Interviewer: What surface does this nanobody cover on its target, a bacterial helix-hairpin-helix domain-containing protein?

The target is: MEEASGSEALVETRSGQAESEVANSSPRASSRRTSSRPPSRPVDLNVASSRQLQRLPGVGPAIAQRIVEGRPYAREEDLLRVRGIGPATLERLRPWVVVAH

The starting binder is: QVQLVESGGGLVQAGGSLRLSCAASRRTSSIVYMAWFRQAPGKEREFVAKIHMGGDYTTYGDSVKGRFTISRDNAEYLVYLQMDSLKPEDTAVYYCAAYELEGGSPSYPFYLYWGQGTQVTVSS

Here is the predicted structure of the unmutated complex.
Amino acid sequence: MEEASGSEALVETRSGQAESEVANSSPRASSRRTSSRPPSRPVDLNVASSRQLQRLPGVGPAIAQRIVEGRPYAREEDLLRVRGIGPATLERLRPWVVVAH
Amino acid sequence: QVQLVESGGGLVQAGGSLRLSCAASRRTSSIVYMAWFRQAPGKEREFVAKIHMGGDYTTYGDSVKGRFTISRDNAEYLVYLQMDSLKPEDTAVYYCAAYELEGGSPSYPFYLYWGQGTQVTVSS
């Protein structure tokens, strides 16, 4: 049942139904604080999963998705084209992101 | 497995300069970046600079931009940190780090390998 049904549908509707109604109050502050901490290991902007990207400071689910959609990156500064990443956020990300190409 | 050896630390007056060096004990193409971090007593380790070993891209922490320059020797996994216009708040243990691809694949996270550190003390 839950395997191939375009998944994201269910996982995304994970937010869609029960979570949506219940999460009108939003399950949020804690998750964001946790997911905004830097990872213990740097990630490659061109191959890291959305989950890995979300461990970066200032990068939540929406920004992580936009990072994936904006691939490929030739240099770290290219992240500035991602909506939600400004110069201050880029500076916080530099120690924890690389472009290994 | 990679051993990093820092050198060049010491005592210097404010306004002065120092140059740190870091050498990797073995050369491997899976080291993609090398970097400097620093840690003052009671503070978290702070990113200073990193350099891409293949393309020479450089990145600096905000507190050192314009004063510090990272560079590398083309022939070796050897990097330098030129520190100019030093201030007392630059006093810290400076650590060299290497960013190595696990298994040589970008799909994996990088490992950071750390040197033992070299003390820099800037007197006012």

Designer: It covers a hydrophobic patch around target P42, P95 and V98, bordered by exposed backbone and charged residues such as R41 and E76. Numbering is sequential along each chain, with no antibody scheme. All structures and outcomes here are computed predictions, and none is measured.

Interviewer: With the starting design as our reference, is Y33R+Y111F+L112K worth pursuing?

Designer: No, it is predicted to bind worse. In the reference, binder Y33 rests on target V98 and hydrogen-bonds to V99's backbone, while Y111 and L112 meet target R41 and P42. The mutant cannot be placed reliably. Adding positive charge beside hydrophobic residues may hurt, but no edit is isolated.

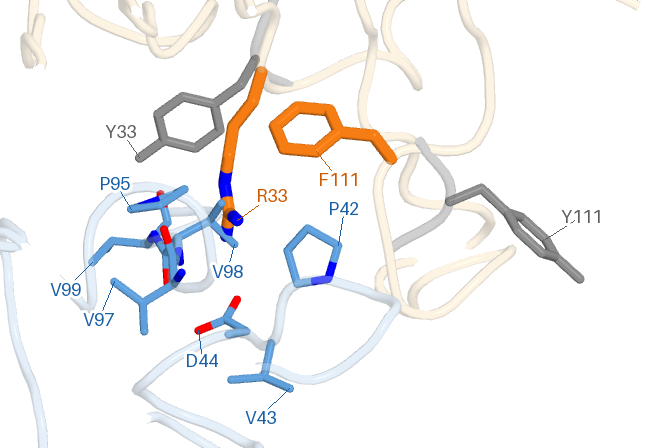
Y33R+Y111F overlaid on the earlier pose near target P42, V98 and V99, with old side chains gray, new ones orange and target residues blue. These views use one predicted model apiece and draw its polar contacts as dashes; some don't hold up in repeat predictions, and the text doesn't count them.

Interviewer: Suppose we introduce E102I+P106D+P109E. What happens?

Designer: Binding likely improves, and this becomes the reference. Binder I102 trades a salt bridge with target R41 for packing, and D106 gives up proline's contact with target V47. Binder E109 still touches target R41, reaches Q52 and forms a salt bridge with R55. The pose shifts, bringing binder Y108 against target V47. The new charge pair plausibly helps, though the edits share the credit.

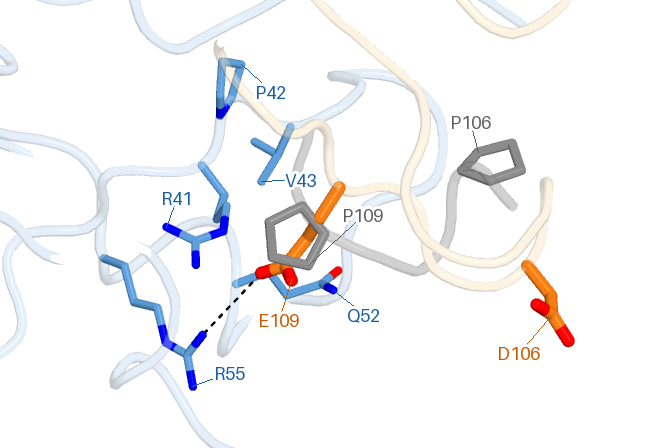
P109E+P106D near target R41, Q52 and R55, with the old binder overlaid on the new pose.

Interviewer: Does H52Y+S105Y+Y111E tighten or loosen the modelled complex?

Designer: It tightens the modelled complex, so all three edits carry forward. Binder position 52 still only grazes the target, and 105 still has no stable contact. Binder E111 forms a salt bridge with target R41, where tyrosine only packed, while binder E109 stops packing there as the pose shifts. That bridge is the likeliest contributor, though it isn't tested alone.

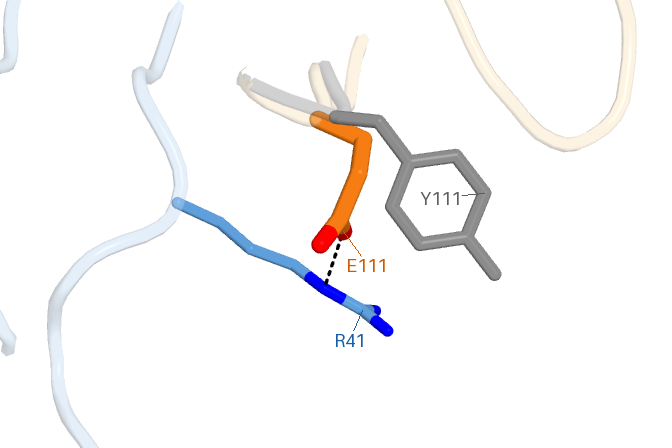
Y111E beside target R41, with the old binder overlaid on the new pose.

Interviewer: Could G55I change the binder's grip?

Designer: Yes, the predicted grip loosens sharply. This CDR2 glycine has no lasting target contact and the mutant has no dependable pose, so contacts don't explain it. Perhaps the loop needs glycine's small size or backbone freedom.

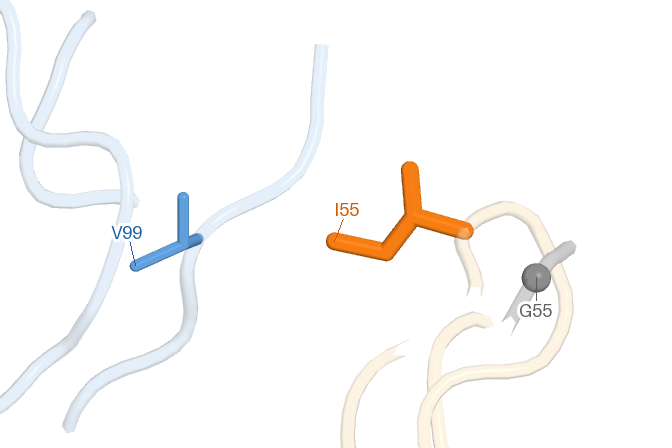
G55I overlaid on the earlier pose near target V99.

Interviewer: What's the likely effect of Y57D+I102R+E109Q?

Designer: Likely a large loss in binding. Binder position 57 leaves target R75 and E76 for a hydrogen bond to H101, and position 102 loses target R41. Neutral binder Q109 hydrogen-bonds to target R41, replacing salt bridges to R41 and R55 and a hydrogen bond to Q52. In the shifted pose, binder F110 also loses its backbone bond to target P42. A more positive CDR3 probably suits these arginines poorly.

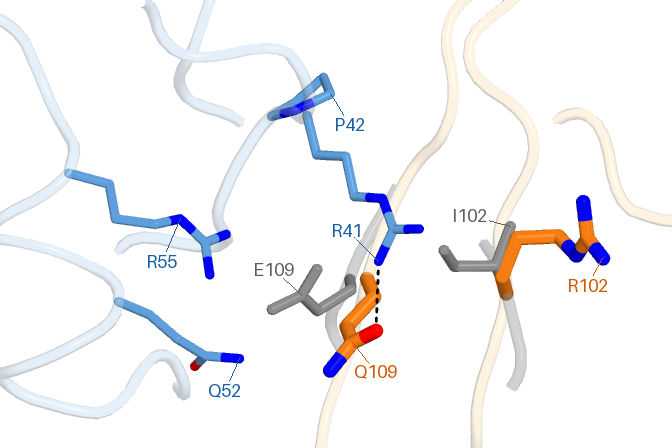
E109Q+I102R near target R41, Q52 and R55.

Interviewer: I need a binder at least as good as the reference. Does K50A+Y57M+I102V clear that bar?

Designer: No, its prediction falls far short, with no trustworthy placement. Binder K50 normally pairs with target E76 and hydrogen-bonds to the backbone of R94 and V97. Alanine can do neither. The other edits alter side chains lying against target R75 and R41, so the blame may be shared.

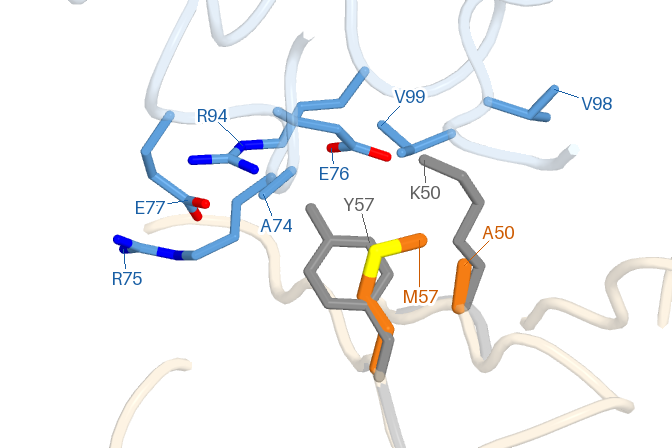
K50A+Y57M overlaid on the earlier pose near target R75, E76 and R94.

Interviewer: Is F110H worth pursuing?

Designer: No, predicted binding is far worse, and the pose is uncertain. Binder F110 lies against target P42 and V98 and bonds backbone to backbone with P42. Histidine's smaller, more polar ring probably fits that hydrophobic patch badly.

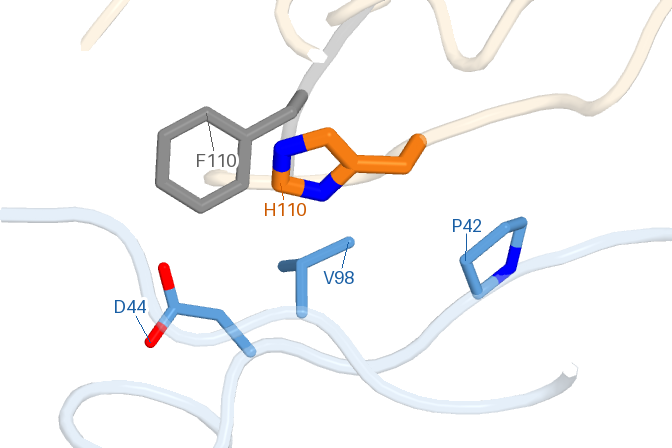
F110H beside target P42, D44 and V98.

Interviewer: Suppose the binder carries T59N+I102Y+L112W. What then?

Designer: Binding probably weakens greatly. Binder T59 sits against target E76, I102 against target R41, and L112 against target P42 and W96. Two bulky aromatics might crowd these contacts, but without a credible pose the cause stays open.

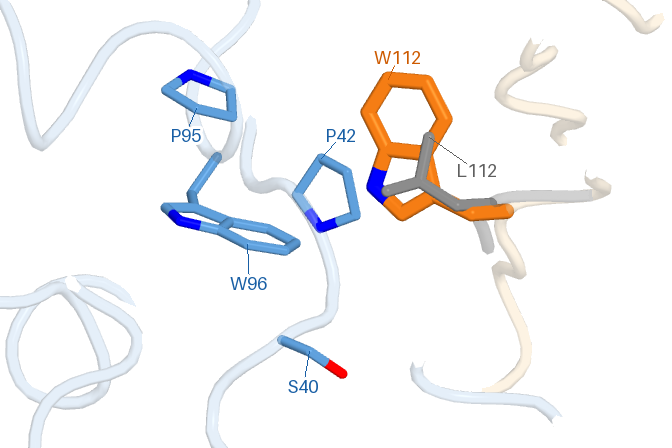
L112W overlaid on the earlier pose near target P42 and W96.

Interviewer: Does Y99N+Y108L+F110W tighten or loosen the complex?

Designer: It loosens the modelled complex severely, leaving no reliable arrangement. Binder Y99 and F110 both cover target P42 and V98, with Y99 also bonding to target P95's backbone, while Y108 touches target V47. Removing one central ring and enlarging its neighbour may spoil their joint fit.

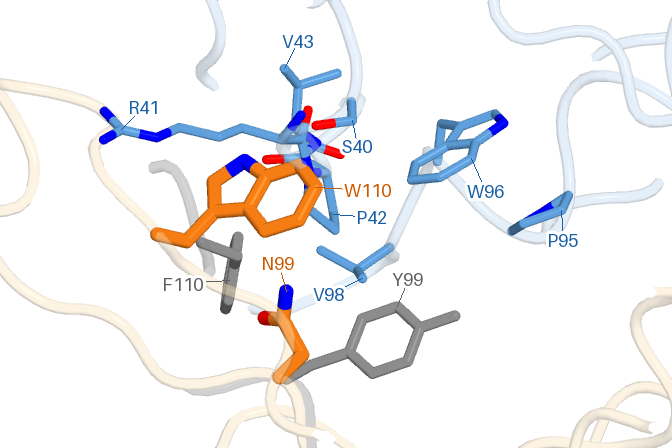
F110W+Y99N overlaid on the earlier pose near target P42, P95 and V98.

Interviewer: Could Y108D+E109I+L112W alter the grip?

Designer: Yes, the computed grip is far looser, with no settled pose. Isoleucine cannot keep binder E109's salt bridges to target R41 and R55. The other edits change residues touching target V47, P42 and W96, so any of the three could contribute.

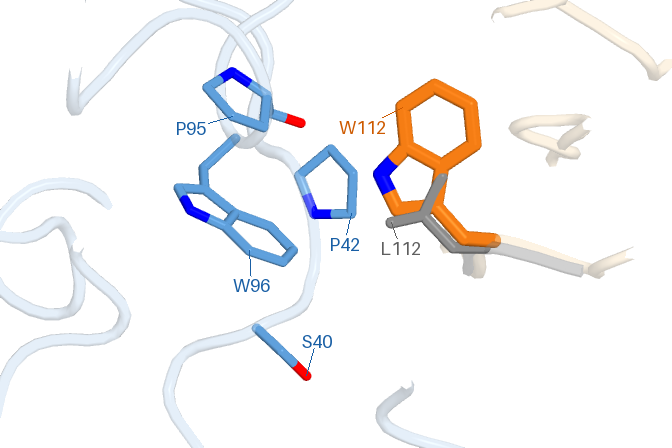
L112W overlaid on the earlier pose beside target P42, P95 and W96.

Interviewer: What's the likely effect of L112R?

Designer: Likely a large loss in binding, and the mutant's position is unresolved. Binder L112 nestles against target P42 and W96, nonpolar neighbours that probably accommodate a long, charged arginine poorly.

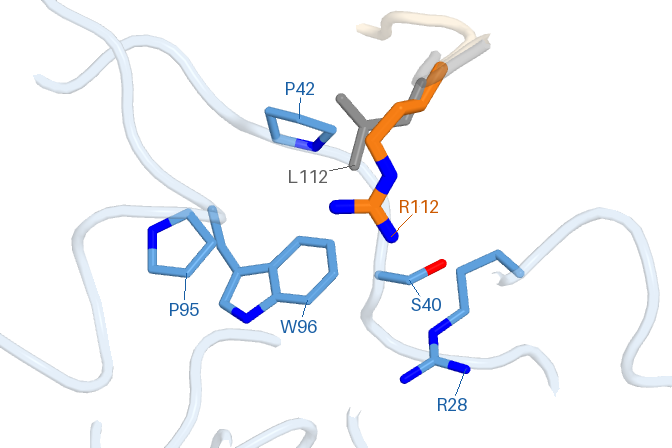
L112R overlaid on the earlier pose near target R28, P42 and W96.

Interviewer: Does Y33L+K50D+L112V at least match the reference?

Designer: No, it is predicted to fall far short and cannot be docked convincingly. Leucine lacks binder Y33's ring and hydroxyl beside target V98 and V99, and valine shortens the reach toward target P42 and W96. K50D puts an acid where lysine pairs with target E76, plausibly turning attraction into repulsion.

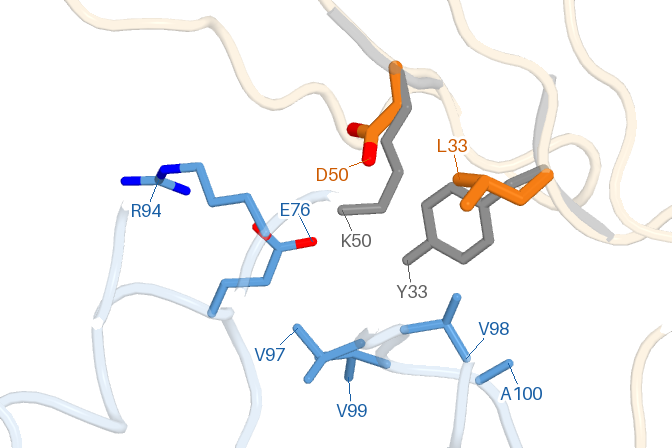
K50D+Y33L overlaid on the earlier pose near target E76, V98 and V99.

Interviewer: Is Y33W+Y57D+F110W worth pursuing?

Designer: No, it is expected to bind far worse, with no clear pose. Binder Y33 and F110 both touch target V98, where tryptophans may be too large. Aspartate also removes binder Y57's ring from target R75 and brings negative charge near target E76. These effects can't be separated.

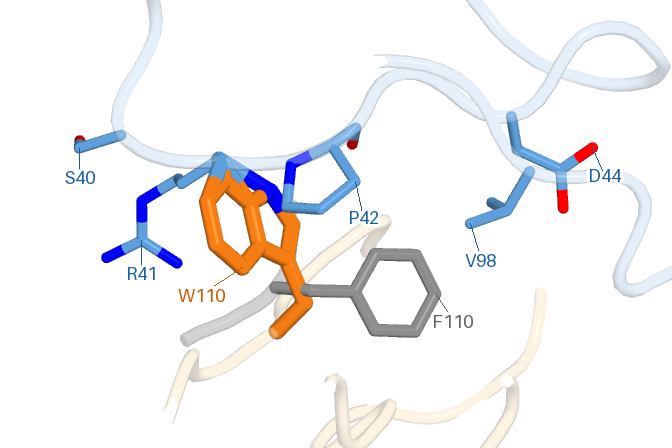
F110W near target R41, P42 and V98.

Interviewer: Suppose we introduce Y57F. What happens?

Designer: Binding probably weakens. Binder Y57 leans on target R75 and hydrogen-bonds to E76's backbone, whereas phenylalanine merely brushes target A74. The pose shifts, and binder Y99 gains packing against target P95, apparently too little to compensate. The hydroxyl seems to anchor the ring.

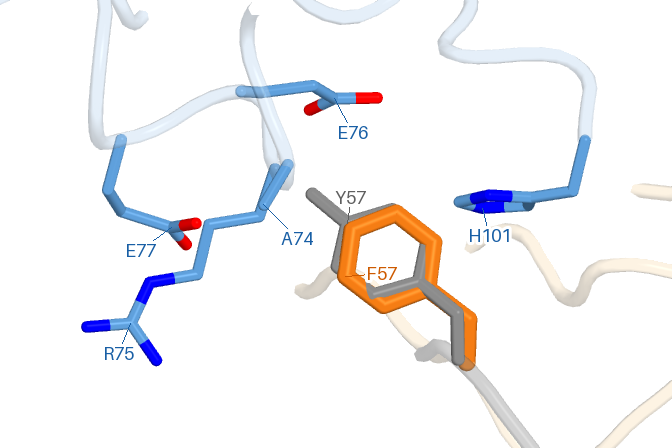
Y57F near target A74, R75 and E76.

Interviewer: Does Y108G tighten or loosen the complex?

Designer: It tightens the modelled complex and becomes the reference. Tyrosine's packing against target V47 gives way to a hydrogen bond between the backbones of binder G108 and target D44. Binder S107 also gains a backbone hydrogen bond with target Q52. Dropping the side chain may let CDR3 settle closer.

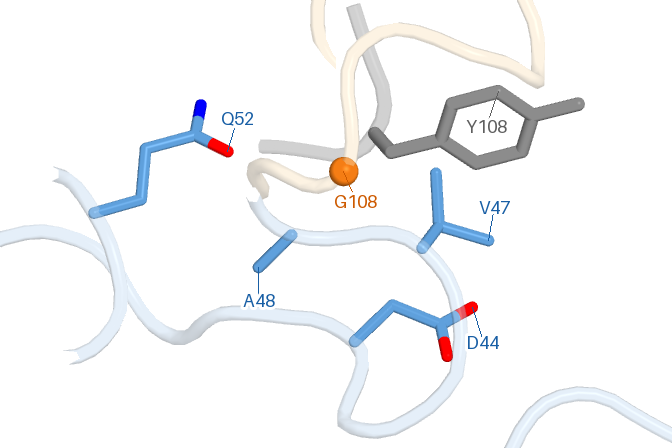
Y108G near target D44, V47 and Q52.

Interviewer: Could L101R change the grip?

Designer: No, the predicted grip stays about the same, so the reference keeps leucine. Binder L101 has no persistent contact and arginine only skims target A100, which suggests a peripheral position.

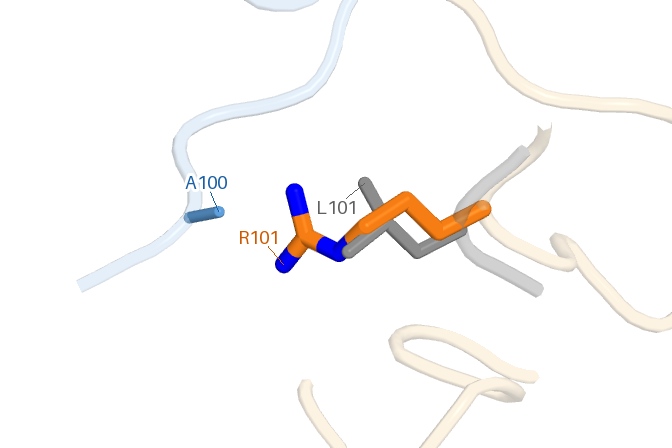
L101R beside target A100.

Interviewer: What's the likely effect of Y105F+S107A+G108D?

Designer: Likely a loss in binding. Binder position 105 loses its faint touch on target V47, and 107 its bond to target Q52. Binder D108 meets target V47 and hydrogen-bonds to Q52 but gives up the backbone bond to D44, while binder E109 stops packing against target Q52. The new contacts seem a poor exchange for the backbone bonds.

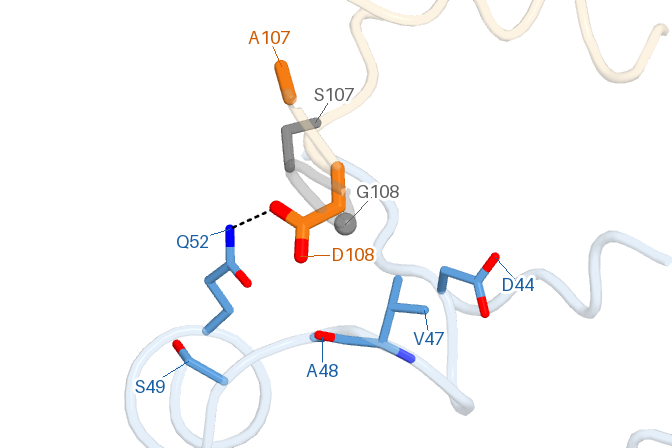
G108D+S107A near target D44, V47 and Q52.

Interviewer: Which design comes out best overall?

Designer: The one carrying H52Y+E102I+S105Y+P106D+Y108G+P109E+Y111E. It is predicted to bind far better than the start, with a confidently modelled interface.

Its sequence is: QVQLVESGGGLVQAGGSLRLSCAASRRTSSIVYMAWFRQAPGKEREFVAKIYMGGDYTTYGDSVKGRFTISRDNAEYLVYLQMDSLKPEDTAVYYCAAYELIGGYDSGEFELYWGQGTQVTVSS

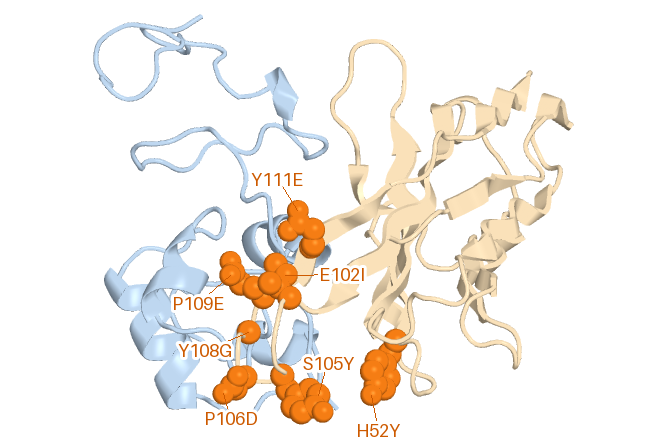
The final complex, with the target pale blue, the binder pale orange and side chains that differ from the start as orange spheres.

Interviewer: So what does this target want from a binder?

Designer: The predictions favor aromatic and hydrophobic cover for the patch around target P42, P95, W96 and V98, supplied by binder Y33, Y99, F110 and L112, alongside the unedited framework residues F37 and F47. On one edge, they favor binder K50 pairing with target E76, and binder Y57 keeping its hydroxyl. On the other, they favor glutamates at binder 109 and 111, facing target R55 and R41, although the evidence for these charge pairs comes from combined edits. Glycine suits binder 108, where the backbone bonds to target D44.

They argue against isoleucine in place of binder G55, histidine at 110 and arginine at 112. Less directly, they also warn against tryptophans over the hydrophobic patch and against removing the binder's complementary charges around it.